Reshaping a minibinder for a bacterial DUF4829 domain-containing protein

The starting design is a helical minibinder of 68 residues that rests mainly its first two helices on a bacterial DUF4829 domain-containing protein. All structures and effects here are computational: a prediction, not an assay, decides each outcome.

Target: MEKEIQKNLVIDYGTSSIYTKDDMDEAIDVIKKQFSSFEGCELHSLSYTSDDACNNEDNIAWMNELEEANDNKESFTQCISFDSSFRSPKNGGGAWNANEEYTWSWWLARSEGGTWKLMTWGY

Starting design: SKSEEEKYKKLVEMIERLIEKIEEGDFTDQDLEILKNISKSKKVIEKLPHYEPKIKEAIKEAKEKRDQ

Structure prediction before any mutation:
Amino acid sequence: MEKEIQKNLVIDYGTSSIYTKDDMDEAIDVIKKQFSSFEGCELHSLSYTSDDACNNEDNIAWMNELEEANDNKESFTQCISFDSSFRSPKNGGGAWNANEEYTWSWWLARSEGGTWKLMTWGY
Amino acid sequence: SKSEEEKYKKLVEMIERLIEKIEEGDFTDQDLEILKNISKSKKVIEKLPHYEPKIKEAIKEAKEKRDQ
Repeated sequence: MEKEIQKNLVIDYGTSSIYTKDDMDEAIDVIKKQFSSFEGCELHSLSYTSDDACNNEDNIAWMNELEEANDNKESFTQCISFDSSFRSPKNGGGAWNANEEYTWSWWLARSEGGTWKLMTWGY
Repeated sequence: SKSEEEKYKKLVEMIERLIEKIEEGDFTDQDLEILKNISKSKKVIEKLPHYEPKIKEAIKEAKEKRDQ
């Protein structure tokens, strides 16, 4: 089964004092890989939230709590998030209502300079 | 707001649909993965506390069915 690259994806990088476009592109690639498992869904947009909305002490602690719950010992120092919009399959199925626009958030974490790990996503 | 209420309504609909699929034994790996990610949501824990135990029980049931 092959993965398809969506043609209509709009990426809004916003403004960041802590993440470069390369940092964001790496995170976006991780999101796209996970999204490709959503058969029949079409990704329309990904928008960076903001430094204050994602990379704060509370969110970094939340990411580390999620990692500790998975019995992993890595400690994260950075958190990044994007908001998405996507269209569900015409006939729905699984989690999806039929032919409906969804807006989900995507949360990733890393140690500075490391690779992004996708931690959670959804509402 | 109406926008926030609409998001919660959609979230509840998704939770209930996924739990039903698990109870019926008609669920995919994606269904379970999505429900697991919903269970990590601050919004569920803080705003929909009645659903947190239902989600946890459904995830446990799904794992038991996969192990059979």

In the binder's first helix, M14 nestles among the target's A95, W96, Y102, W104 and Y123, while K10 forms a salt bridge with the target's E100. The second helix runs past the target's W121. Each mutant is made from the best design so far, and every replacement is in the binder.

Do K7Q and D31S leave predicted binding unchanged? No, it goes up, and both are carried forward. In the first helix, K7 only grazes the target, whereas glutamine's amide hydrogen-bonds to the backbone and side chain of the target's T103. Position 31 stays at the fringe, so the new bonds are a plausible cause, though neither replacement is tested alone.

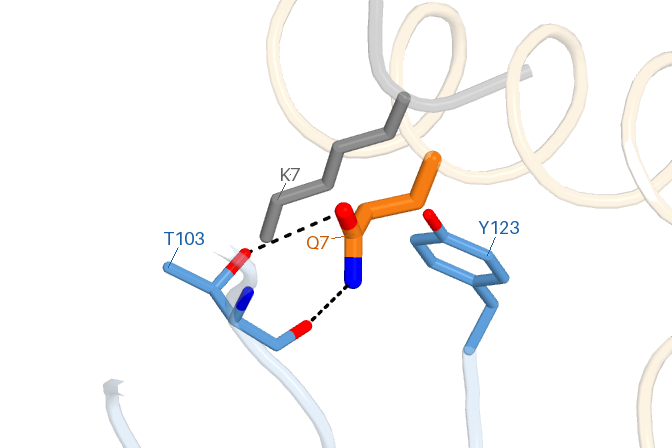
K7Q beside the target's T103 and Y123, with the old side chain gray, the new one orange and target residues blue. Each close-up shows one of several predicted models, with close polar atoms joined by dashes; the text counts only contacts that most of the models share.

Do S31T and S41M send predicted binding up, down or neither? Neither, so the best design stays. Methionine reaches from the loop after the second helix to the target's W62, W107, W121 and G122, while T31 makes no lasting contact. Binder N37 loses a hydrogen bond to the target's T120, which may offset the added packing.

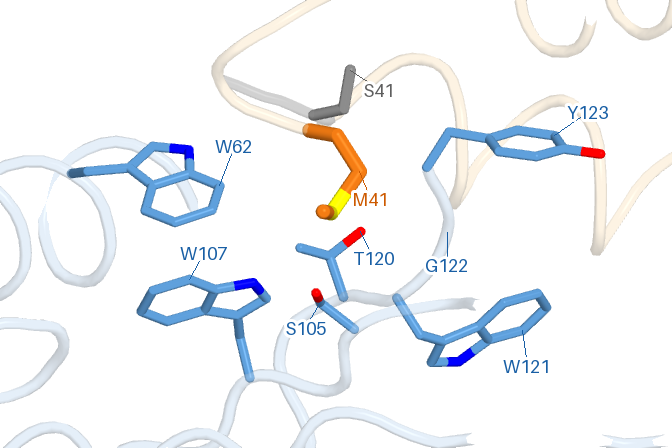
S41M with the target's W62, W107, W121 and G122.

If the K10R, L11S, E33S mutant were built, would it beat the best design so far? Probably not; it is predicted to fall short. R10 gains a salt bridge to the target's E100, and S11 still touches the target's Y123. However, S33 gives up glutamate's hydrogen bond to the target's Q34 and most of its contact with W121. The two serines may offer too little nonpolar surface.

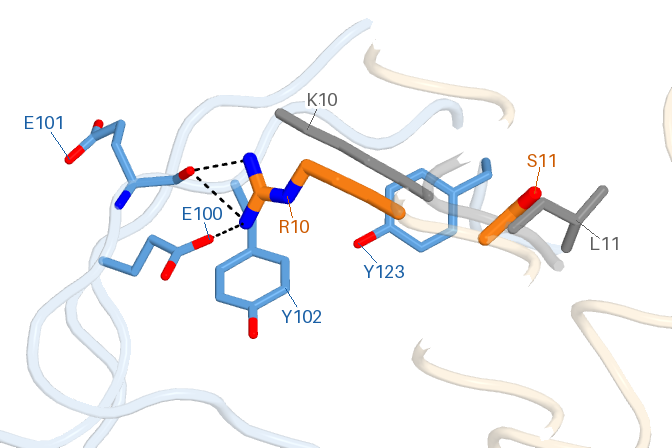
K10R and L11S near the target's E100, E101, Y102 and Y123.

Is it true that the M14V, K36V, K40L mutant binds about as well as the best design so far? No, it is predicted to bind worse. Valine is too short to follow methionine to the target's W96, W104 and Y123, a likely cost. L40 keeps the target's L66 but loses W62 and T120, and position 36 remains outside the interface.

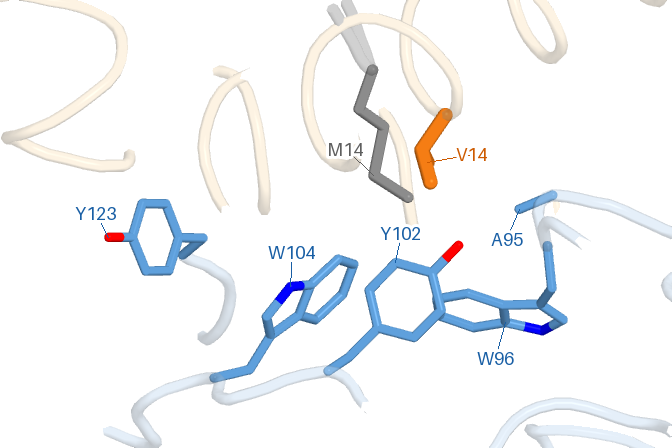
M14V among the target's A95, W96, Y102, W104 and Y123.

Do Q7W, L11F and L18V leave predicted binding unchanged? No, it falls sharply. W7 trades both hydrogen bonds with the target's T103 for contact with Y123, which F11 also touches. V18 still meets the target's A95. Lost bonds and two bulky rings competing for one tyrosine could both contribute.

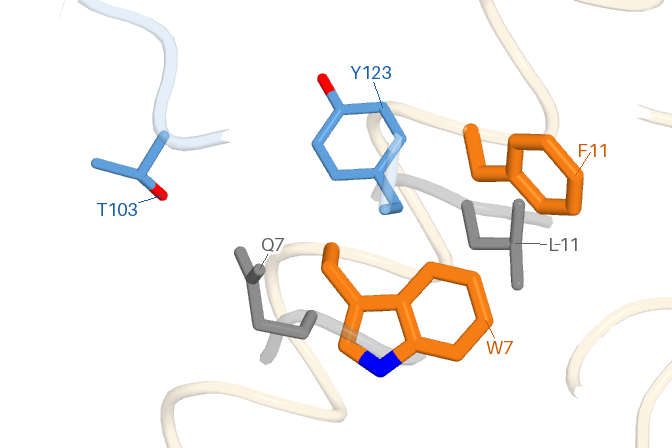
Q7W and L11F beside the target's T103 and Y123.

Which way do Q30L and S31W move predicted binding? Up, and both are kept. Early in the second helix, L30 gives up a hydrogen bond to the target's S37 but keeps a nonpolar contact with the target's F38. W31 lies against the target's G93 and G94, where the absence of side chains may let a flat ring settle close. Binder K10 also regains its salt bridge.

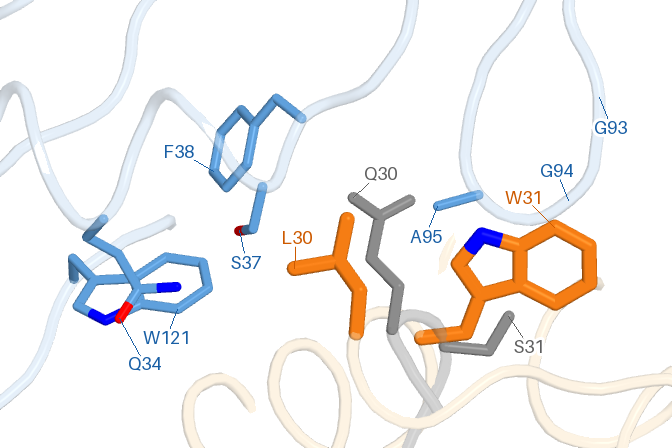
Q30L and S31W with the target's S37, F38, G93 and G94.

Would a K10H, K42L mutant outdo the best design so far? Probably not; it is predicted to fall far short. Shorter and mostly uncharged, H10 keeps only a hydrogen bond to the target's E100, which suggests the lost salt bridge matters. In the third helix, L42 loses lysine's contacts with the target's N59 and W62.

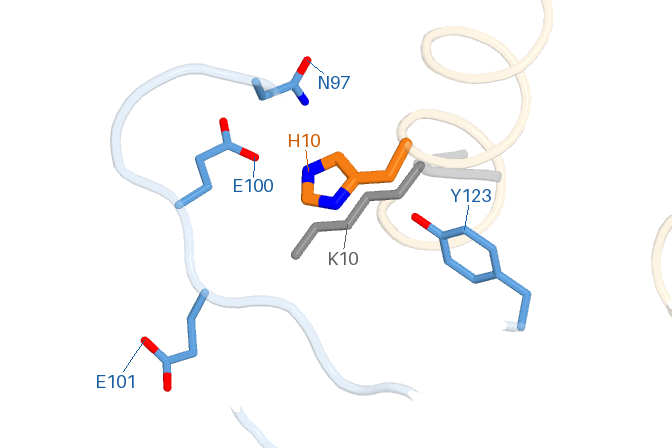
K10H near the target's N97, E100, E101 and Y123.

True or false: are the K10W, K40Y mutant and the best design so far about equal? False; the mutant is predicted to bind worse. W10 leans on the target's E100 and Y102 but cannot pair with the negative charge, so packing seems a poor substitute. Y40 simply touches the target's L66, as lysine does.

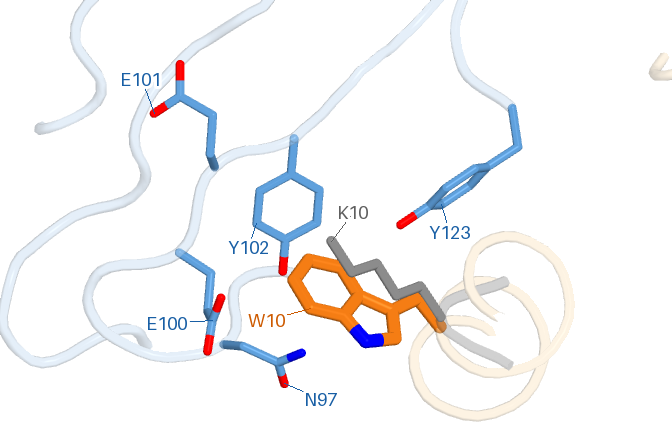
K10W beside the target's E100 and Y102.

Do R17V, N37Y and S41F leave predicted binding unchanged? No, it drops steeply. The original residues hydrogen-bond to the target: R17 to A95 and N97, N37 to the W121 backbone, and S41 to the Y123 backbone. Swapping these polar groups for greasy or bulky ones may be too much, but the mutant has no reliable modelled placement, so its contacts cannot be read.

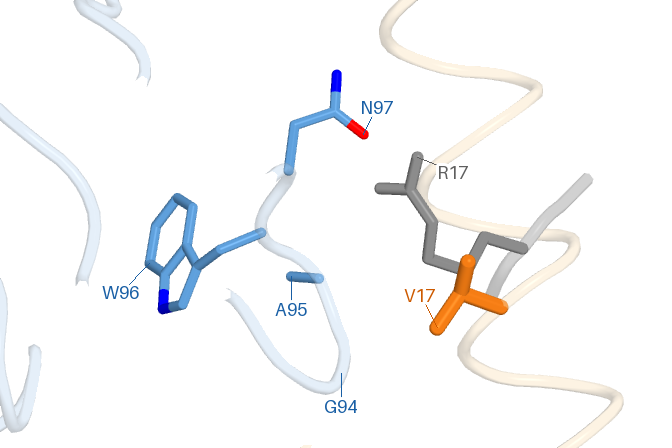
R17V, overlaid on the earlier design's pose, near the target's G94, A95, W96 and N97.

With R17E, E33R and K42E, is predicted binding up, down or flat? Flat, and none is kept. E17 loses its hydrogen bonds but rests on the target's A95, R33 still lies along the target's W121, and E42 loses contact. The bonds from positions 17 and 42 therefore look dispensable, at least in this combination.

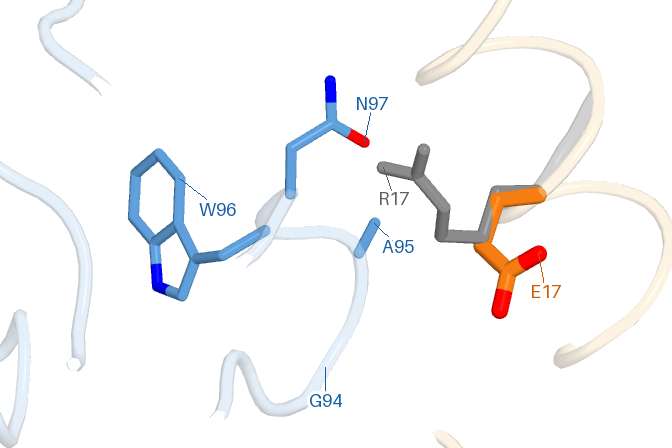
R17E beside the target's G94, A95, W96 and N97.

Would L11Y with E33V beat the best design so far? Probably not; weaker binding is predicted. Y11 and V33 keep their respective target partners, Y123 and W121, but binder M14 loses the target's A95 and Y123. The larger ring at 11 may disturb how the first helix sits.

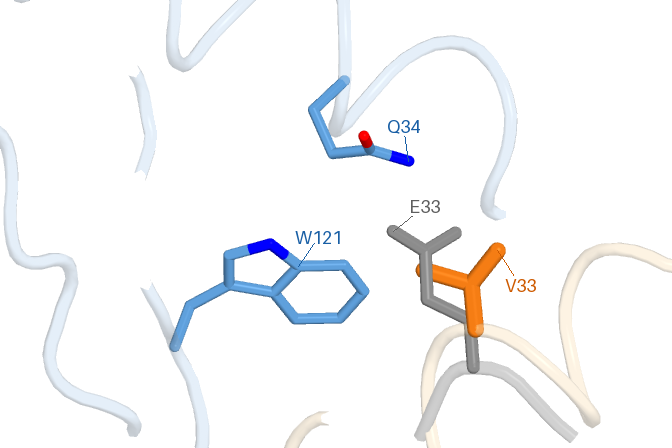
E33V near the target's Q34 and W121.

Is the L11M, K40R mutant about level with the best design so far? No, it is predicted to bind worse. These conservative replacements still touch the target's Y123 and L66, respectively. Binder W31 slips off the target's G93, but the contacts offer no clear explanation.

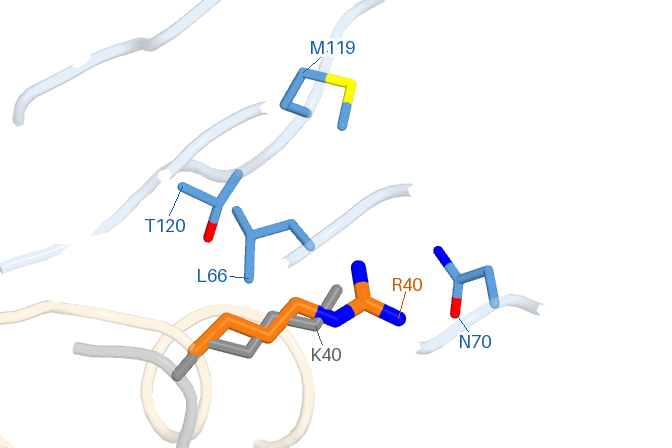
K40R with the target's L66, N70, M119 and T120.

Do L11K and R17Q leave predicted binding unchanged? No, it goes down. K11 brings a charge beside the target's Y123, and binder Q7 loses its bond to the target's T103 backbone. Q17 loses arginine's hydrogen bonds, but so does E17 in a mutant that holds level, which casts more suspicion on position 11.

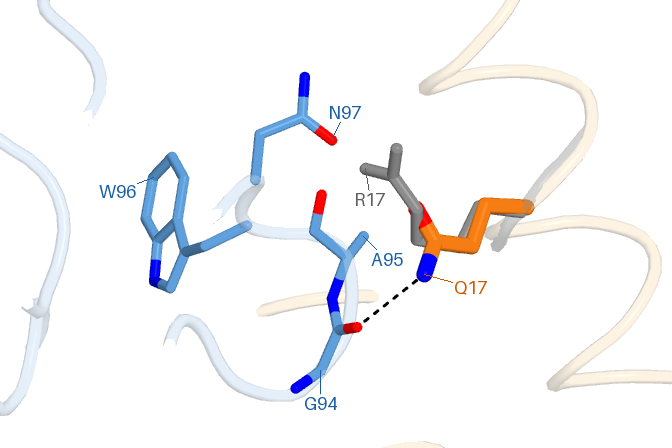
R17Q beside the target's G94, A95, W96 and N97.

Where do L18K and K40N take predicted binding? Far down. K18 all but loses leucine's contact with the target's A95, and a charged side chain probably suits that small nonpolar patch poorly. N40 keeps the target's L66 and adds a backbone hydrogen bond to W62, without rescuing the mutant.

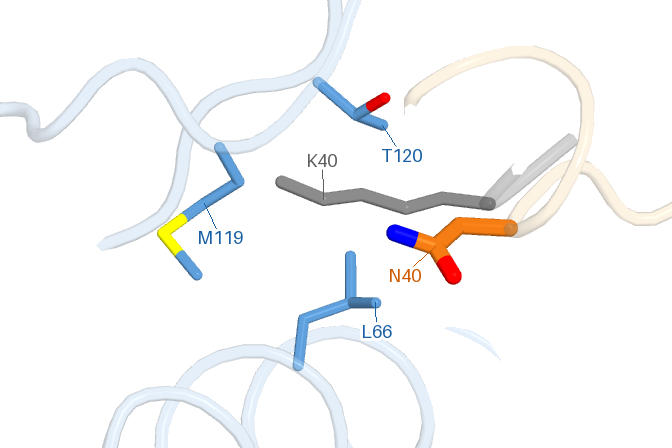
K40N near the target's L66, M119 and T120.

If built, would the Y8K, L11A, I38F mutant beat the best design so far? Most likely yes, by the prediction, and all three are carried forward. They surround the target's Y123: K8 brushes it, A11 keeps contact, and binder F38 reaches it where isoleucine makes no steady contact. Alanine may leave room for that ring while staying nonpolar. Binder Q7 also gains contacts along the target's strand from E101 to T103.

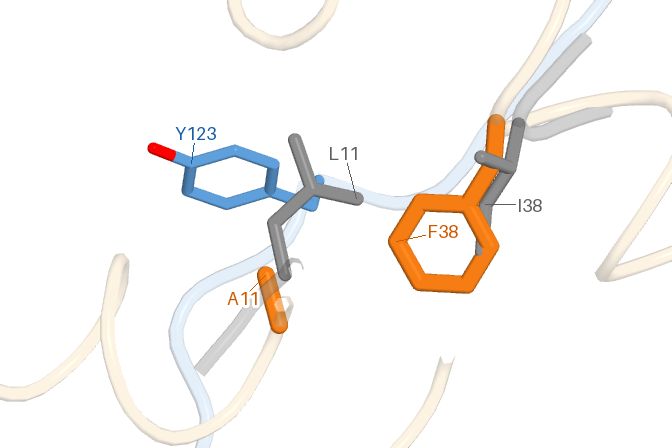
L11A and I38F around the target's Y123.

True or false: does the K8L, K10R, E13H mutant roughly match the best design so far? True, they are predicted to bind about equally, and the best design stays. R10 preserves the salt bridge to the target's E100, so arginine seems a fair stand-in for lysine. L8 gains packing on the target's Y123, while H13 loses a hydrogen bond to the target's N97.

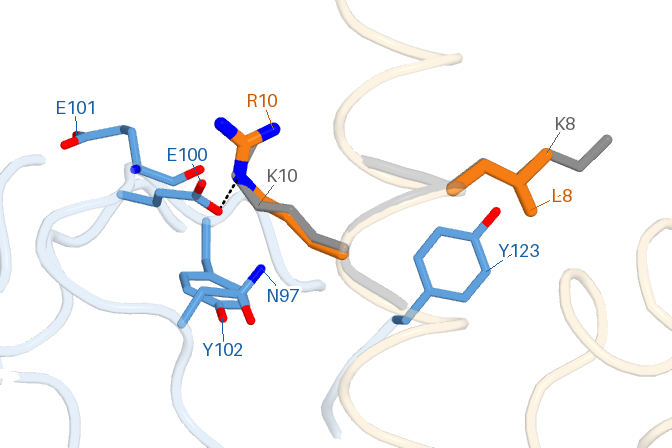
K10R and K8L near the target's E100, E101, Y102 and Y123.

Do M14V and F38I leave predicted binding unchanged? No, it goes down. V14 again withdraws from the target's W96 and W104, and binder Q7 loses several strand contacts. The restored I38 touches the target's W104 and Y123, so the gap left by methionine is the likelier cause.

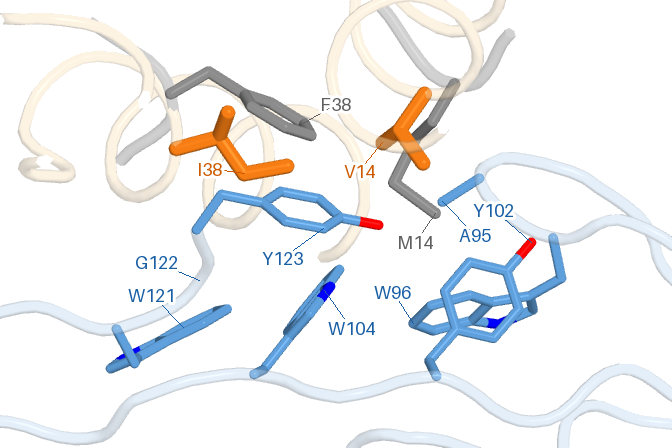
M14V and F38I among the target's A95, W96, Y102, W104 and Y123.

Do K10G and I34L move predicted binding up, down or not at all? Down. Glycine removes the salt bridge to the target's E100 and the packing on Y102, and it tends to loosen helices. L34, like isoleucine, sits against the target's W104 and W121, which points toward position 10.

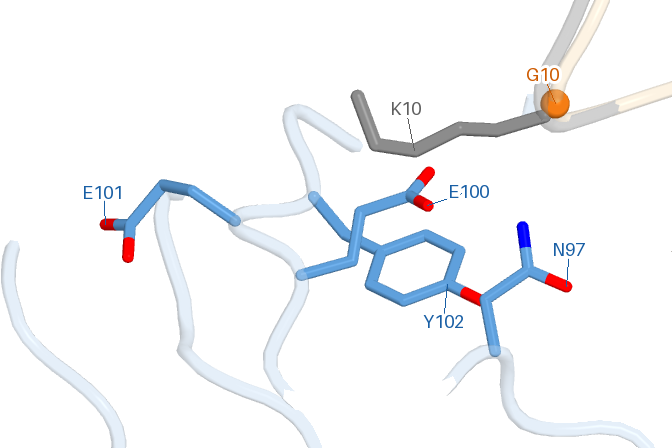
K10G near the target's N97, E100, E101 and Y102.

The best design overall carries K7Q, Y8K, L11A, Q30L, D31W and I38F. It is predicted to bind far better than the starting design, and its interface is modelled with confidence.

Final design: SKSEEEQKKKAVEMIERLIEKIEEGDFTDLWLEILKNFSKSKKVIEKLPHYEPKIKEAIKEAKEKRDQ

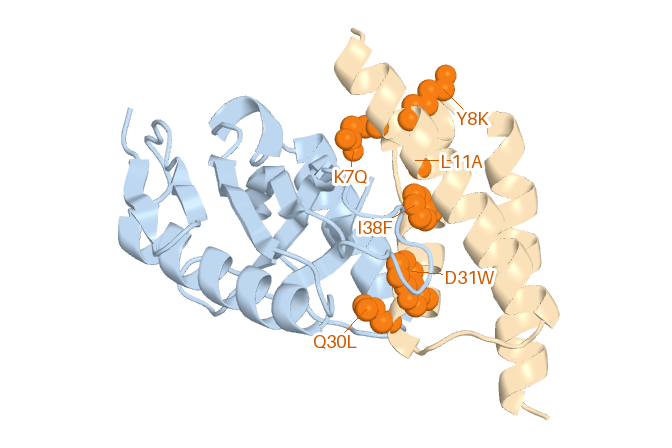
The final complex, with the target pale blue, the binder pale orange and side chains that differ from the start as orange spheres.

What does this target want? Because replacements always come in groups, the lessons are inferences. In the binder's first helix, the predictions favor glutamine at 7 to hydrogen-bond with the target's T103, lysine or arginine at 10 facing E100, methionine at 14 to reach the aromatic cluster, and leucine at 18 against A95. In the second helix, they favor leucine at 30 against the target's F38, tryptophan at 31 over the glycine loop, and isoleucine at 34 between W104 and W121. Around the target's Y123, they favor binder A11 together with binder F38.

The predictions also favor keeping binder N37 and K40, since every mutant that changes either falls short. They count against a neutral residue at 10, a bulky or polar one at 11, valine at 14, and valine or lysine at 18.